# Designing a nanobody against a Chitinophaga DUF4625 protein

The target is a DUF4625 domain-containing protein from Chitinophaga.

Target sequence: MKRLIAIVLSAAIWVGCKKEDTTPAKPTAANIEIGTANEKKGYVGKDFHFNADVKAADKIDSVWIQIVQHSGNWQLVQGWAEYKGLRNTNVHKHFYIPTDAPTGSFDFYFRVKDQNGSLLEIKEPFTILEK

Starting nanobody, numbered sequentially along the chain: QVQLVESGGGLVQAGGSLRLSCAASERISDIGNMGWFRQAPGKEREFVAAIVNIGDILDYADSVKGRFTISRDNNKNTISLQMNSLKPEDTAVYYCAASNDDQYTISASSFDHWGQGTQVTVSS

Structure prediction before any mutation:
């Protein structure tokens, strides 16, 4: 009786319900460098280096950095559209820290959203200094 | 060249509400950053709110958090600013601004295109 129900369930329900992992895989990142030599510092008005190797099984939708001031309301968002649709890429970018950036302590976010809506978020402490 | 036109300003009593709108000459889904600034007489233009397209990031000045809501409507090709619990210190000319830069900050210098402004007056 119970075995017959299980066989009927496996024929009627097999199977799609037991092996499928319905949880979407979110993006991952490795080899992350935040600033030269991964020092996690930026300098007002100067070039800033970033590197990460990104994998996204559900394809990249958007990639961005957000730098958020601890003791104020200043932030910077730096994004790149060119990675949309890729499953594996190296995000190796340089951009200028704005001349109006305050100095002090920040949170550095690196984010990758995939086309299924899953989000990778890497958060690190960050410092902006005068140069 | 993006052109921006604000509307919805006016006179309202303290505690009241207004909704500003900004119409863009190009599709707003193609514009990287859009936002609102305001300038009261004798003061510097100050940041109010912004939408950053990448990551769908909303940013608000501390003085308006919880009272103002920025939104966009791609079908109407507009952004809006819903202003609730208005105070006399919210009195200013409000400007819509836009930039196609891949970098956003709250600085007015981060925005390349500006509307003509709409007056908001909040009486006590």
């Amino acid at each position: 009786m119970k075995r017959l129900i299980a066989i009927v369930l496996s024929a009627a329900i097999w199977v799609g319900c037991k092996k499928e992992d319905t949880t979407p895989a979110k993006p991952t990142a490795a080899n992350i460098e935040i600033g030269t030599a991964n020092e996690k510092k930026g300098y007002v008005g100067k070039d800033f280096h970033f590197n990460a190797d990104v994998k996204a099984a559900d394809k990249i939708d958007s990639v961005w950095i957000q730098i958020v001031q601890h003791s104020g309301n200043w932030q910077l968002v730096q994004g790149w559209a060119e990675y949309k649709g890729l499953r594996n890429t190296n995000v190796h970018k340089h951009f200028y820290i704005p001349t109006d950036a305050p100095t002090g302590s920040f949170d550095f976010y690196f984010r990758v959203k995939d086309q299924n809506g899953s989000l990778l978020e890497i958060k690190e402490p960050f410092t902006i200094l005068e140069k | 060249q993006v052109q921006l036109v604000e509307s919805g300003g006016g006179l309202v009593q303290a505690g009241g509400s207004l909704r500003l709108s900004c119409a863009a000459s190009e599709r707003i889904s193609d514009i990287g950053n859009m936002g609102w600034f305001r300038q009261a007489p004798g003061k510097e233009r100050e940041f109010v709110a912004a939408i950053v397209n990448i990551g769908d990031i909303l940013d608000y000045a501390d003085s308006v958090k919880g009272r103002f809501t920025i939104s966009r409507d791609n079908n109407k090709n507009t952004i809006s600013l819903q202003m609730n619990s208005l105070k006399p210190e919210d009195t200013a000319v409000y400007y819509c601004a836009a930039s196609n830069d891949d970098q956003y900050t709250i600085s007015a210098s981060s925005f390349d295109h500006w509307g003509q402004g709409t007056q908001v007056t909040v009486s006590s």

Every structure and every shift in binding described here is a computer prediction, not a laboratory observation.

## CDR2, CDR3 and the target's strands

Q: The starting nanobody is the first template, the best design so far, on which changes are made and against which they are judged. Its Ile54, in CDR2, rests against target Ser62, Trp64 and Gly79. What does I54Q do?

A: Predicted affinity is much lower. Gln54 reaches only target Gly79, and in the binder's CDR3, Gln103 and Thr105 lose some packing too. A flexible, polar side chain probably covers the target's tryptophan less well than compact, hydrophobic isoleucine.

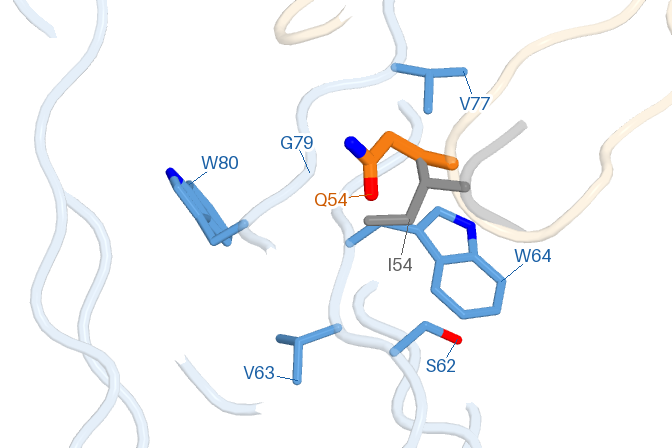
I54Q near target Ser62, Trp64 and Gly79, with the old side chain in gray, the new one in orange and target residues in blue. Here and below, any dashes link polar atoms that lie close in one sampled model; the description keeps to bonds found in a majority of the models.

Q: Binder Gly55, in CDR2, only grazes target Trp64. Binder Tyr104, in CDR3, lies against target Gln75 and Val77 and pairs its backbone with that of Val77. How does G55R/Y104H fare?

A: It is strongly disfavored by the calculation, which finds no reliable bound arrangement. Arginine may crowd the space glycine leaves open, or histidine may replace tyrosine's broad ring poorly. The two effects cannot be separated here.

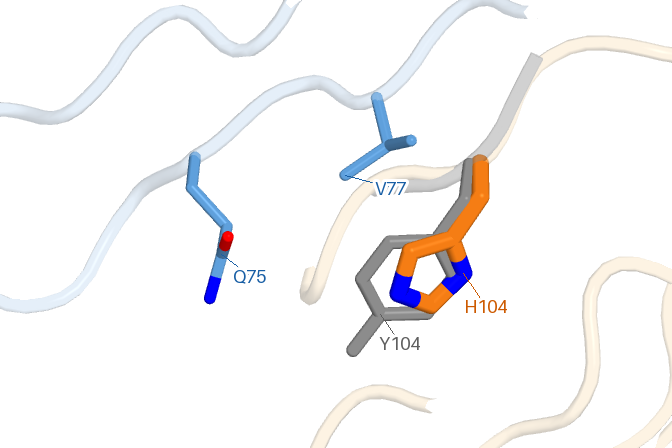
Y104H beside target Gln75 and Val77.

Q: In CDR3, binder Gln103 touches target Leu76 and Gln78, and hydrogen-bonds to Gln78 and the backbone of target Tyr96. What follows from Q103L?

A: The change is predicted to be harmless but no real gain, so the template stays. Leu103 keeps the packing without the hydrogen bonds. Neighboring binder Asp102 also loses its bonds to target Gln78, while settling against Gly79. These polar links may be dispensable, or hydrophobic contact may offset their loss.

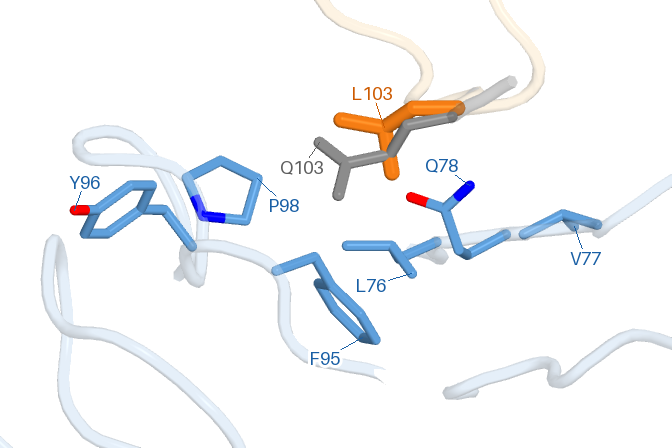
Q103L among target Leu76, Gln78 and Tyr96.

Q: Binder Ile57, in CDR2, contacts target Val77, while binder Gln103 sits over target Leu76 and Gln78. What happens with I57T/Q103R?

A: This design is expected to be a far weaker binder, and it cannot be placed on the target with confidence. Threonine offers less hydrophobic surface and arginine brings length and charge, so either could disturb the fit.

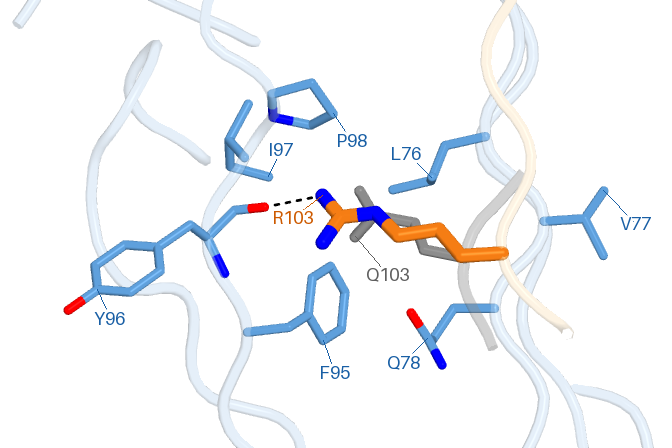
Q103R with target Leu76, Gln78, Tyr96 and Pro98.

Q: Binder Thr105, in CDR3, nestles against target Trp74 and Leu76. How does T105M compare?

A: Predicted affinity is lower. Met105 keeps target Leu76 but trades Trp74 for Pro98, and the nanobody shifts. Hydrogen bonds disappear between the backbone of binder Asp102 and target Gln78, and between binder Gln103 and target Tyr96. The longer side chain seems to fit only by displacing the loop.

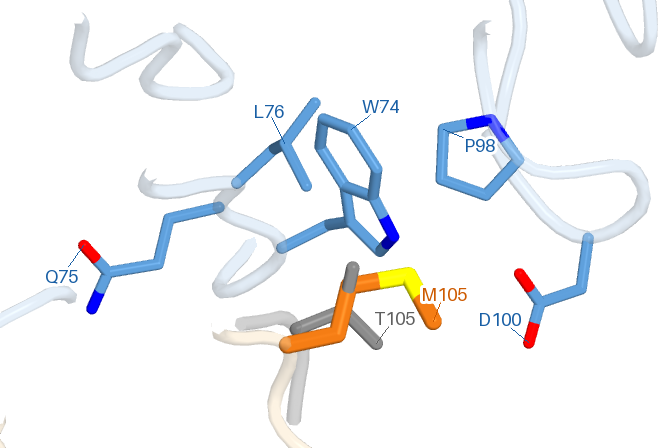
T105M near target Trp74, Leu76 and Pro98.

Q: In CDR3, binder Asp102 hydrogen-bonds to target Gln78 and pairs backbones with Gly79, while binder Tyr104 covers target Gln75 and Val77. What is the effect of D102I/Y104R?

A: The pair is predicted to diminish binding sharply, and no dependable complex emerges. Both positions tie the loop's backbone to a target strand, so either change might upset that pairing.

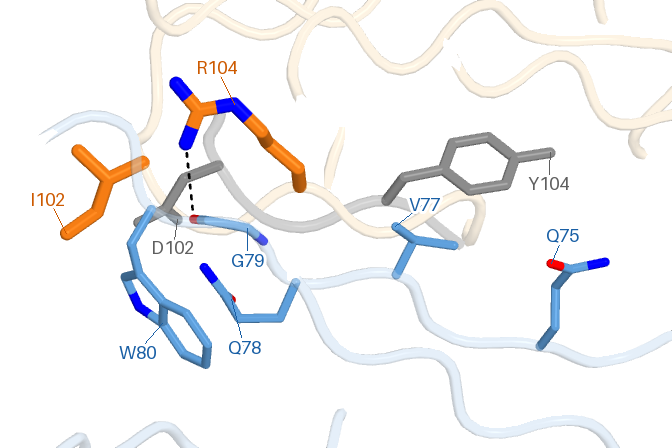
D102I/Y104R along target Gln75, Val77, Gln78 and Gly79.

Q: Consider again binder Gly55, at the fringe of target Trp64, and binder Tyr104, over target Gln75 and Val77. What about G55R/Y104L?

A: The calculation heavily disfavors it and leaves the binding geometry uncertain. Leucine is hydrophobic but lacks tyrosine's flat ring, which may matter. However, this design shares Arg55 with the histidine version, so the arginine could account for both results.

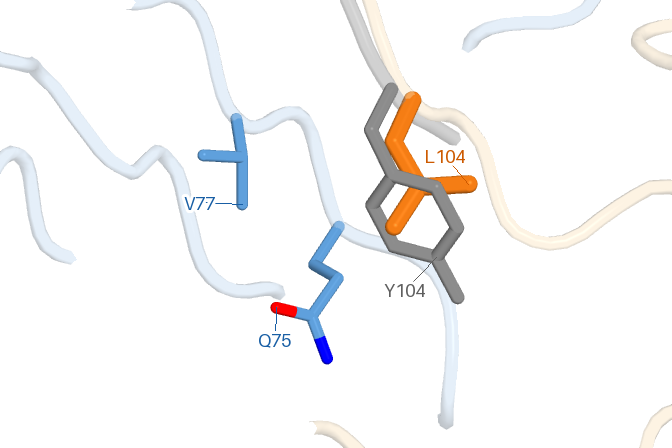
Y104L next to target Gln75 and Val77.

## CDR1 and the surface around target Gly79 and Trp64

Q: Binder Gly32, in CDR1, has no lasting contact with the target. Binder Asp102 forms hydrogen bonds with target Gln78 and Gly79. Where does G32P/D102L lead?

A: It is predicted to boost binding and becomes the template. Leu102 gives up the bonds to target Gln78, keeps the backbone pairing with Gly79, and now leans on Gly79 and Trp80. Binder Gln103 loses its bond to target Tyr96, and binder Thr105 its contact with target Trp74. Hydrophobic contact beside Trp80 plausibly outweighs these losses, but Pro32 may also help by stiffening CDR1, so neither change earns sole credit.

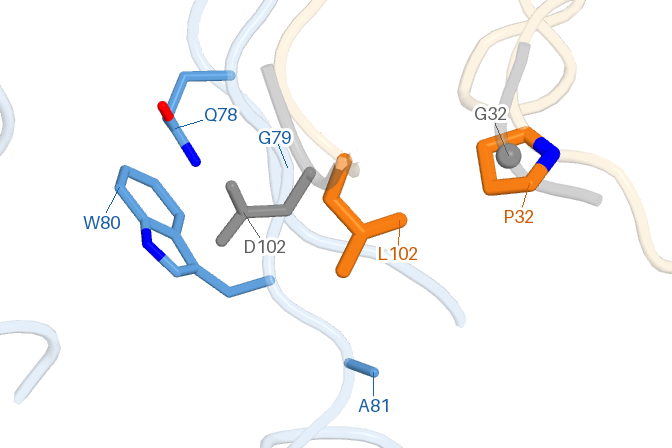
G32P/D102L with target Gln78, Gly79, Trp80 and Ala81.

Q: In this template, binder Ile54 meets target Ser62 and Trp64, and binder Leu102 meets target Gly79 and Trp80. What comes of exchanging the isomers, I54L/L102I?

A: Predicted affinity is far lower. Leu54 makes no stable contact, and Ile102 merely brushes target Val77, with the backbone bond to Gly79 gone. Isoleucine branches next to the backbone and leucine one carbon farther out. Since size and hydrophobicity hardly differ, shape probably matters at one or both sites.

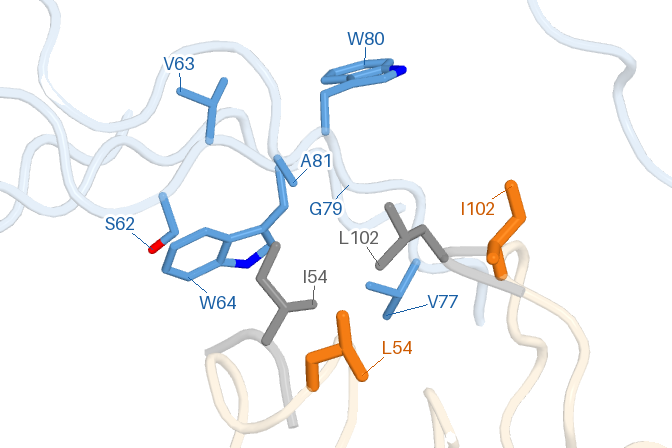
I54L/L102I near target Ser62, Trp64, Val77, Gly79 and Trp80.

Q: Binder Gly55 skims target Trp64, and binder Thr105 now touches target Leu76 and Pro98. How does G55F/T105L turn out?

A: It is predicted to be very harmful, with no trustworthy placement on the target. Both changes add bulk. Crowding at binder position 105 would agree with the methionine result, though CDR2 may also need glycine's backbone freedom.

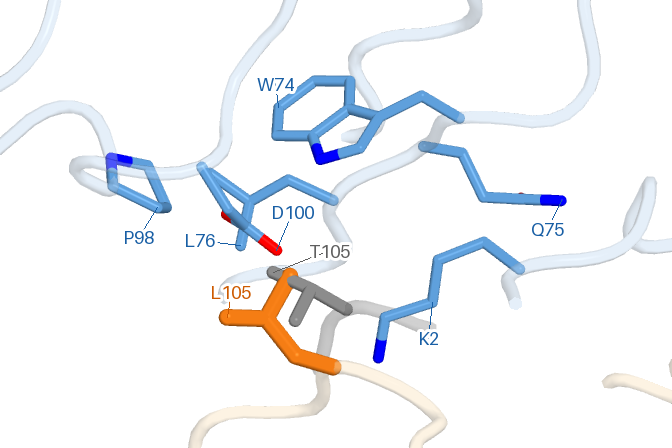
T105L beside target Trp74, Leu76 and Pro98.

## CDR3 and the neighborhood of target Val77

Q: Binder Asn100 lies in CDR3 without consistently touching the target. What does N100L do?

A: Predicted affinity is essentially unchanged, and the template keeps asparagine. Leu100 finds no steady partner either, while binder Thr105 loses contact with target Leu76 and Pro98. Added hydrophobic surface presumably earns little when it does not reach the target.

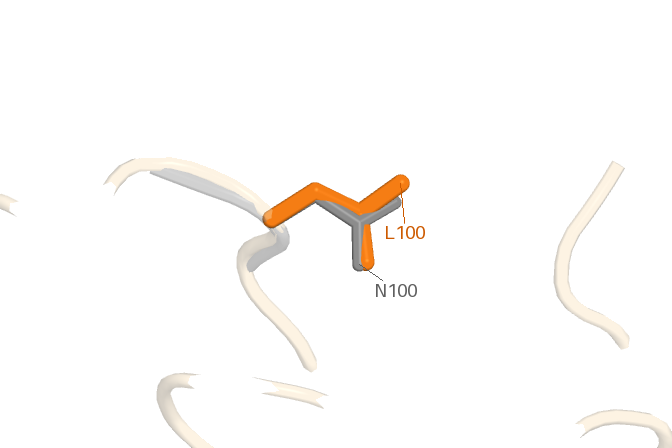
N100L on the binder, with no target residue close enough to draw.

Q: Binder Tyr104 still lies across target Gln75 and Val77, its backbone bonded to Val77. What happens with Y104R alone?

A: A much weaker binder is expected, and no convincing complex forms. This design isolates position 104: a flexible, charged side chain is likely a poor substitute for an aromatic ring over valine. Y104R could therefore explain the earlier D102I/Y104R result, although that design has a different template.

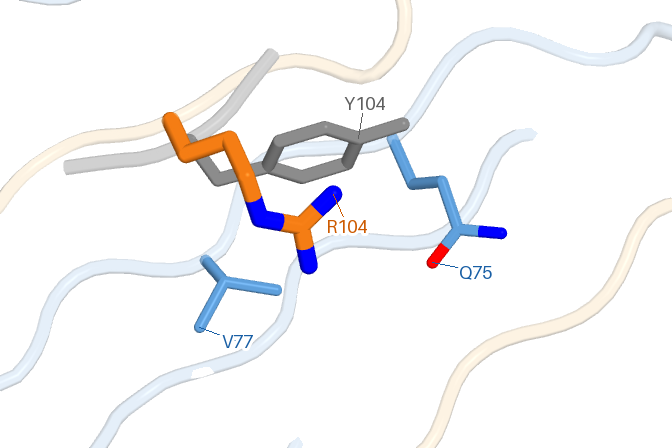
Y104R with target Gln75 and Val77.

Q: Binder Asp59, in CDR2, touches and hydrogen-bonds to target Gln75, which binder Tyr104 contacts along with Val77. How is D59E/Y104Q judged?

A: It is strongly disfavored by the calculation. The nanobody moves, and Glu59 engages target Trp64, Gln66 and Val77 and forms a salt bridge with Arg111. Gln104 scarcely reaches the target, binder Ile54 loses its packing, and binder Leu102 loses its backbone bond. Binder Lys65 also approaches the like charge of target Arg111. The new contacts apparently cannot repay the old ones, and losing tyrosine may be part of the cause.

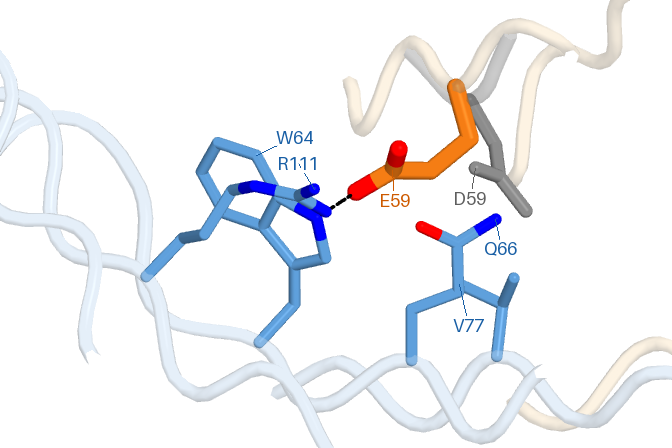
D59E near target Trp64, Gln66, Val77 and Arg111, with the old binder laid onto the new pose.

Q: In CDR2, binder Val52 touches target Val77, and binder Ile54 touches target Ser62 and Trp64. What is the verdict on V52I/I54H?

A: The changes are predicted to diminish binding greatly. Ile52 still reaches target Val77, but His54 has no steady contact, and binder Asn53 and Asp56 meet target Trp64 instead. Binder Leu102 also loses target Trp80. As with glutamine, a polar residue at position 54 is a plausible cause, though V52I is not tested alone.

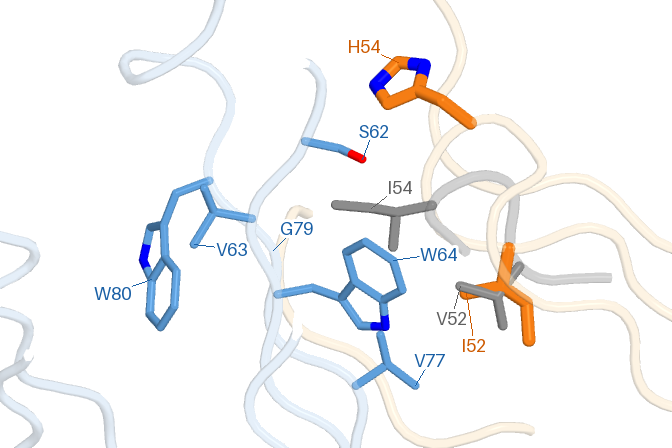
V52I/I54H among target Ser62, Trp64 and Val77.

## The loop flanks and target Trp74 and Trp64

Q: Neither binder Asn33, in CDR1, nor binder Ala108, in CDR3, stays in contact with the target. What does N33A/A108P bring?

A: The calculation favors this design, and both changes pass into the template. Neither new residue holds a target contact, but binder Thr105 regains target Trp74. The contacts explain little more. One or both changes may help hold the loops in their bound shape.

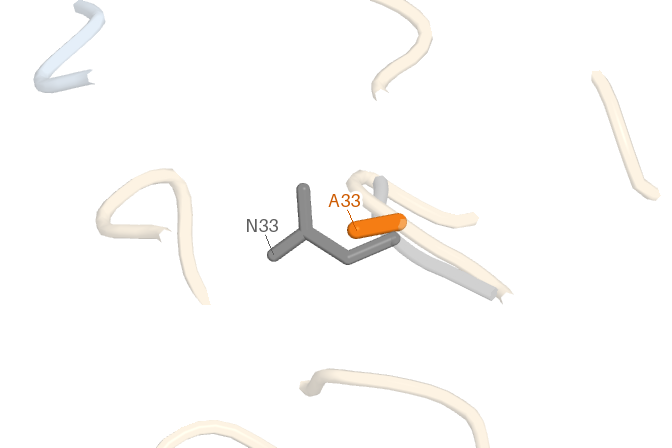
N33A on the binder, with no target residue near enough to show.

Q: Binder Ile106, in CDR3, rests on target Trp74. How does I106P fare?

A: Predicted affinity is higher, making this the new template. Pro106 touches the same tryptophan, so the contacts alone do not explain the gain. Proline often sits well against aromatic rings, and its restricted backbone may lower the cost of ordering CDR3.

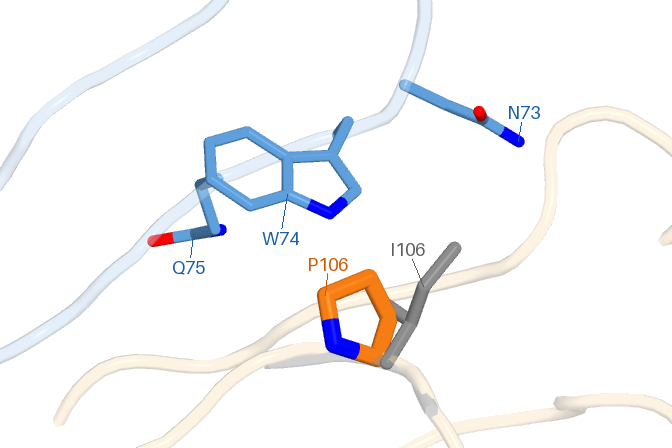
I106P beside target Asn73, Trp74 and Gln75.

Q: Binder Ile54 remains against target Ser62 and Trp64. What results from I54V?

A: It is predicted to be harmless, without a clear advantage, so isoleucine stays. Val54 keeps target Trp64 but loses Ser62. Contacts also lapse between binder Leu102 and target Ala81, and between binder Thr105 and target Pro98. Unlike glutamine, histidine and leucine, valine shares isoleucine's branch beside the backbone, suggesting that this hydrophobic, beta-branched shape suits the site.

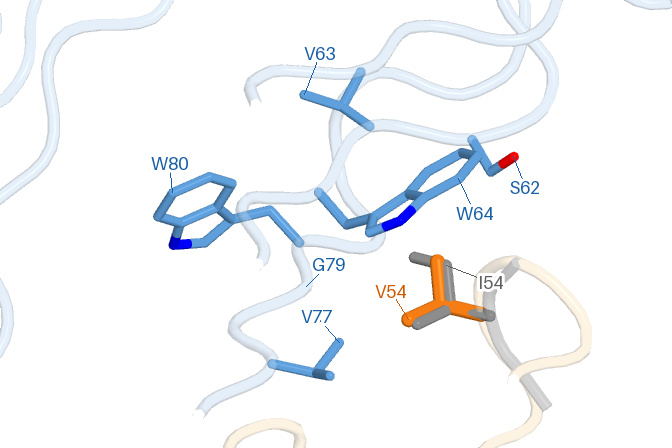
I54V near target Ser62, Trp64 and Gly79.

## The whole interface

The best design overall carries G32P/N33A/D102L/I106P/A108P. Its predicted affinity is much higher than that of the starting nanobody, and its interface is modelled with confidence.

Final sequence: QVQLVESGGGLVQAGGSLRLSCAASERISDIPAMGWFRQAPGKEREFVAAIVNIGDILDYADSVKGRFTISRDNNKNTISLQMNSLKPEDTAVYYCAASNDLQYTPSPSSFDHWGQGTQVTVSS

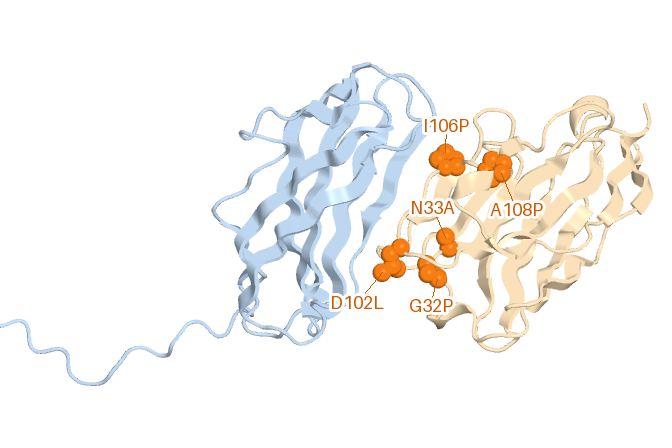
The final complex, with the target in pale blue, the binder in pale orange and side chains that differ from the start as orange spheres.

The predictions favor a CDR3 laid along the target's strand, with the backbones of binder positions 102 and 104 bonded to target Gly79 and Val77. They favor tyrosine at 104, compact threonine at 105 and proline at 106 against target Trp74, while binder position 103 accepts glutamine or leucine. Leucine at 102, reaching target Trp80, is favored in company with binder Pro32. Binder Ala33 and Pro108 are likewise favored as a pair, perhaps through loop shape.

In CDR2, the calculation prefers isoleucine or valine at 54 against target Trp64. The best design also retains binder Val52 and Ile57 around target Val77, and hydrogen bonds from binder Asp59 and Ser107 to target Gln75 and Asp100, respectively, though none of these is tested alone.

The predictions argue against polar residues at binder position 54, longer side chains at 105 and replacing Tyr104. Bulky residues at 55 are also suspect, although they appear only alongside other changes. Overall, they favor closely fitted hydrophobic side chains, on loops that keep their backbone pairing with the target.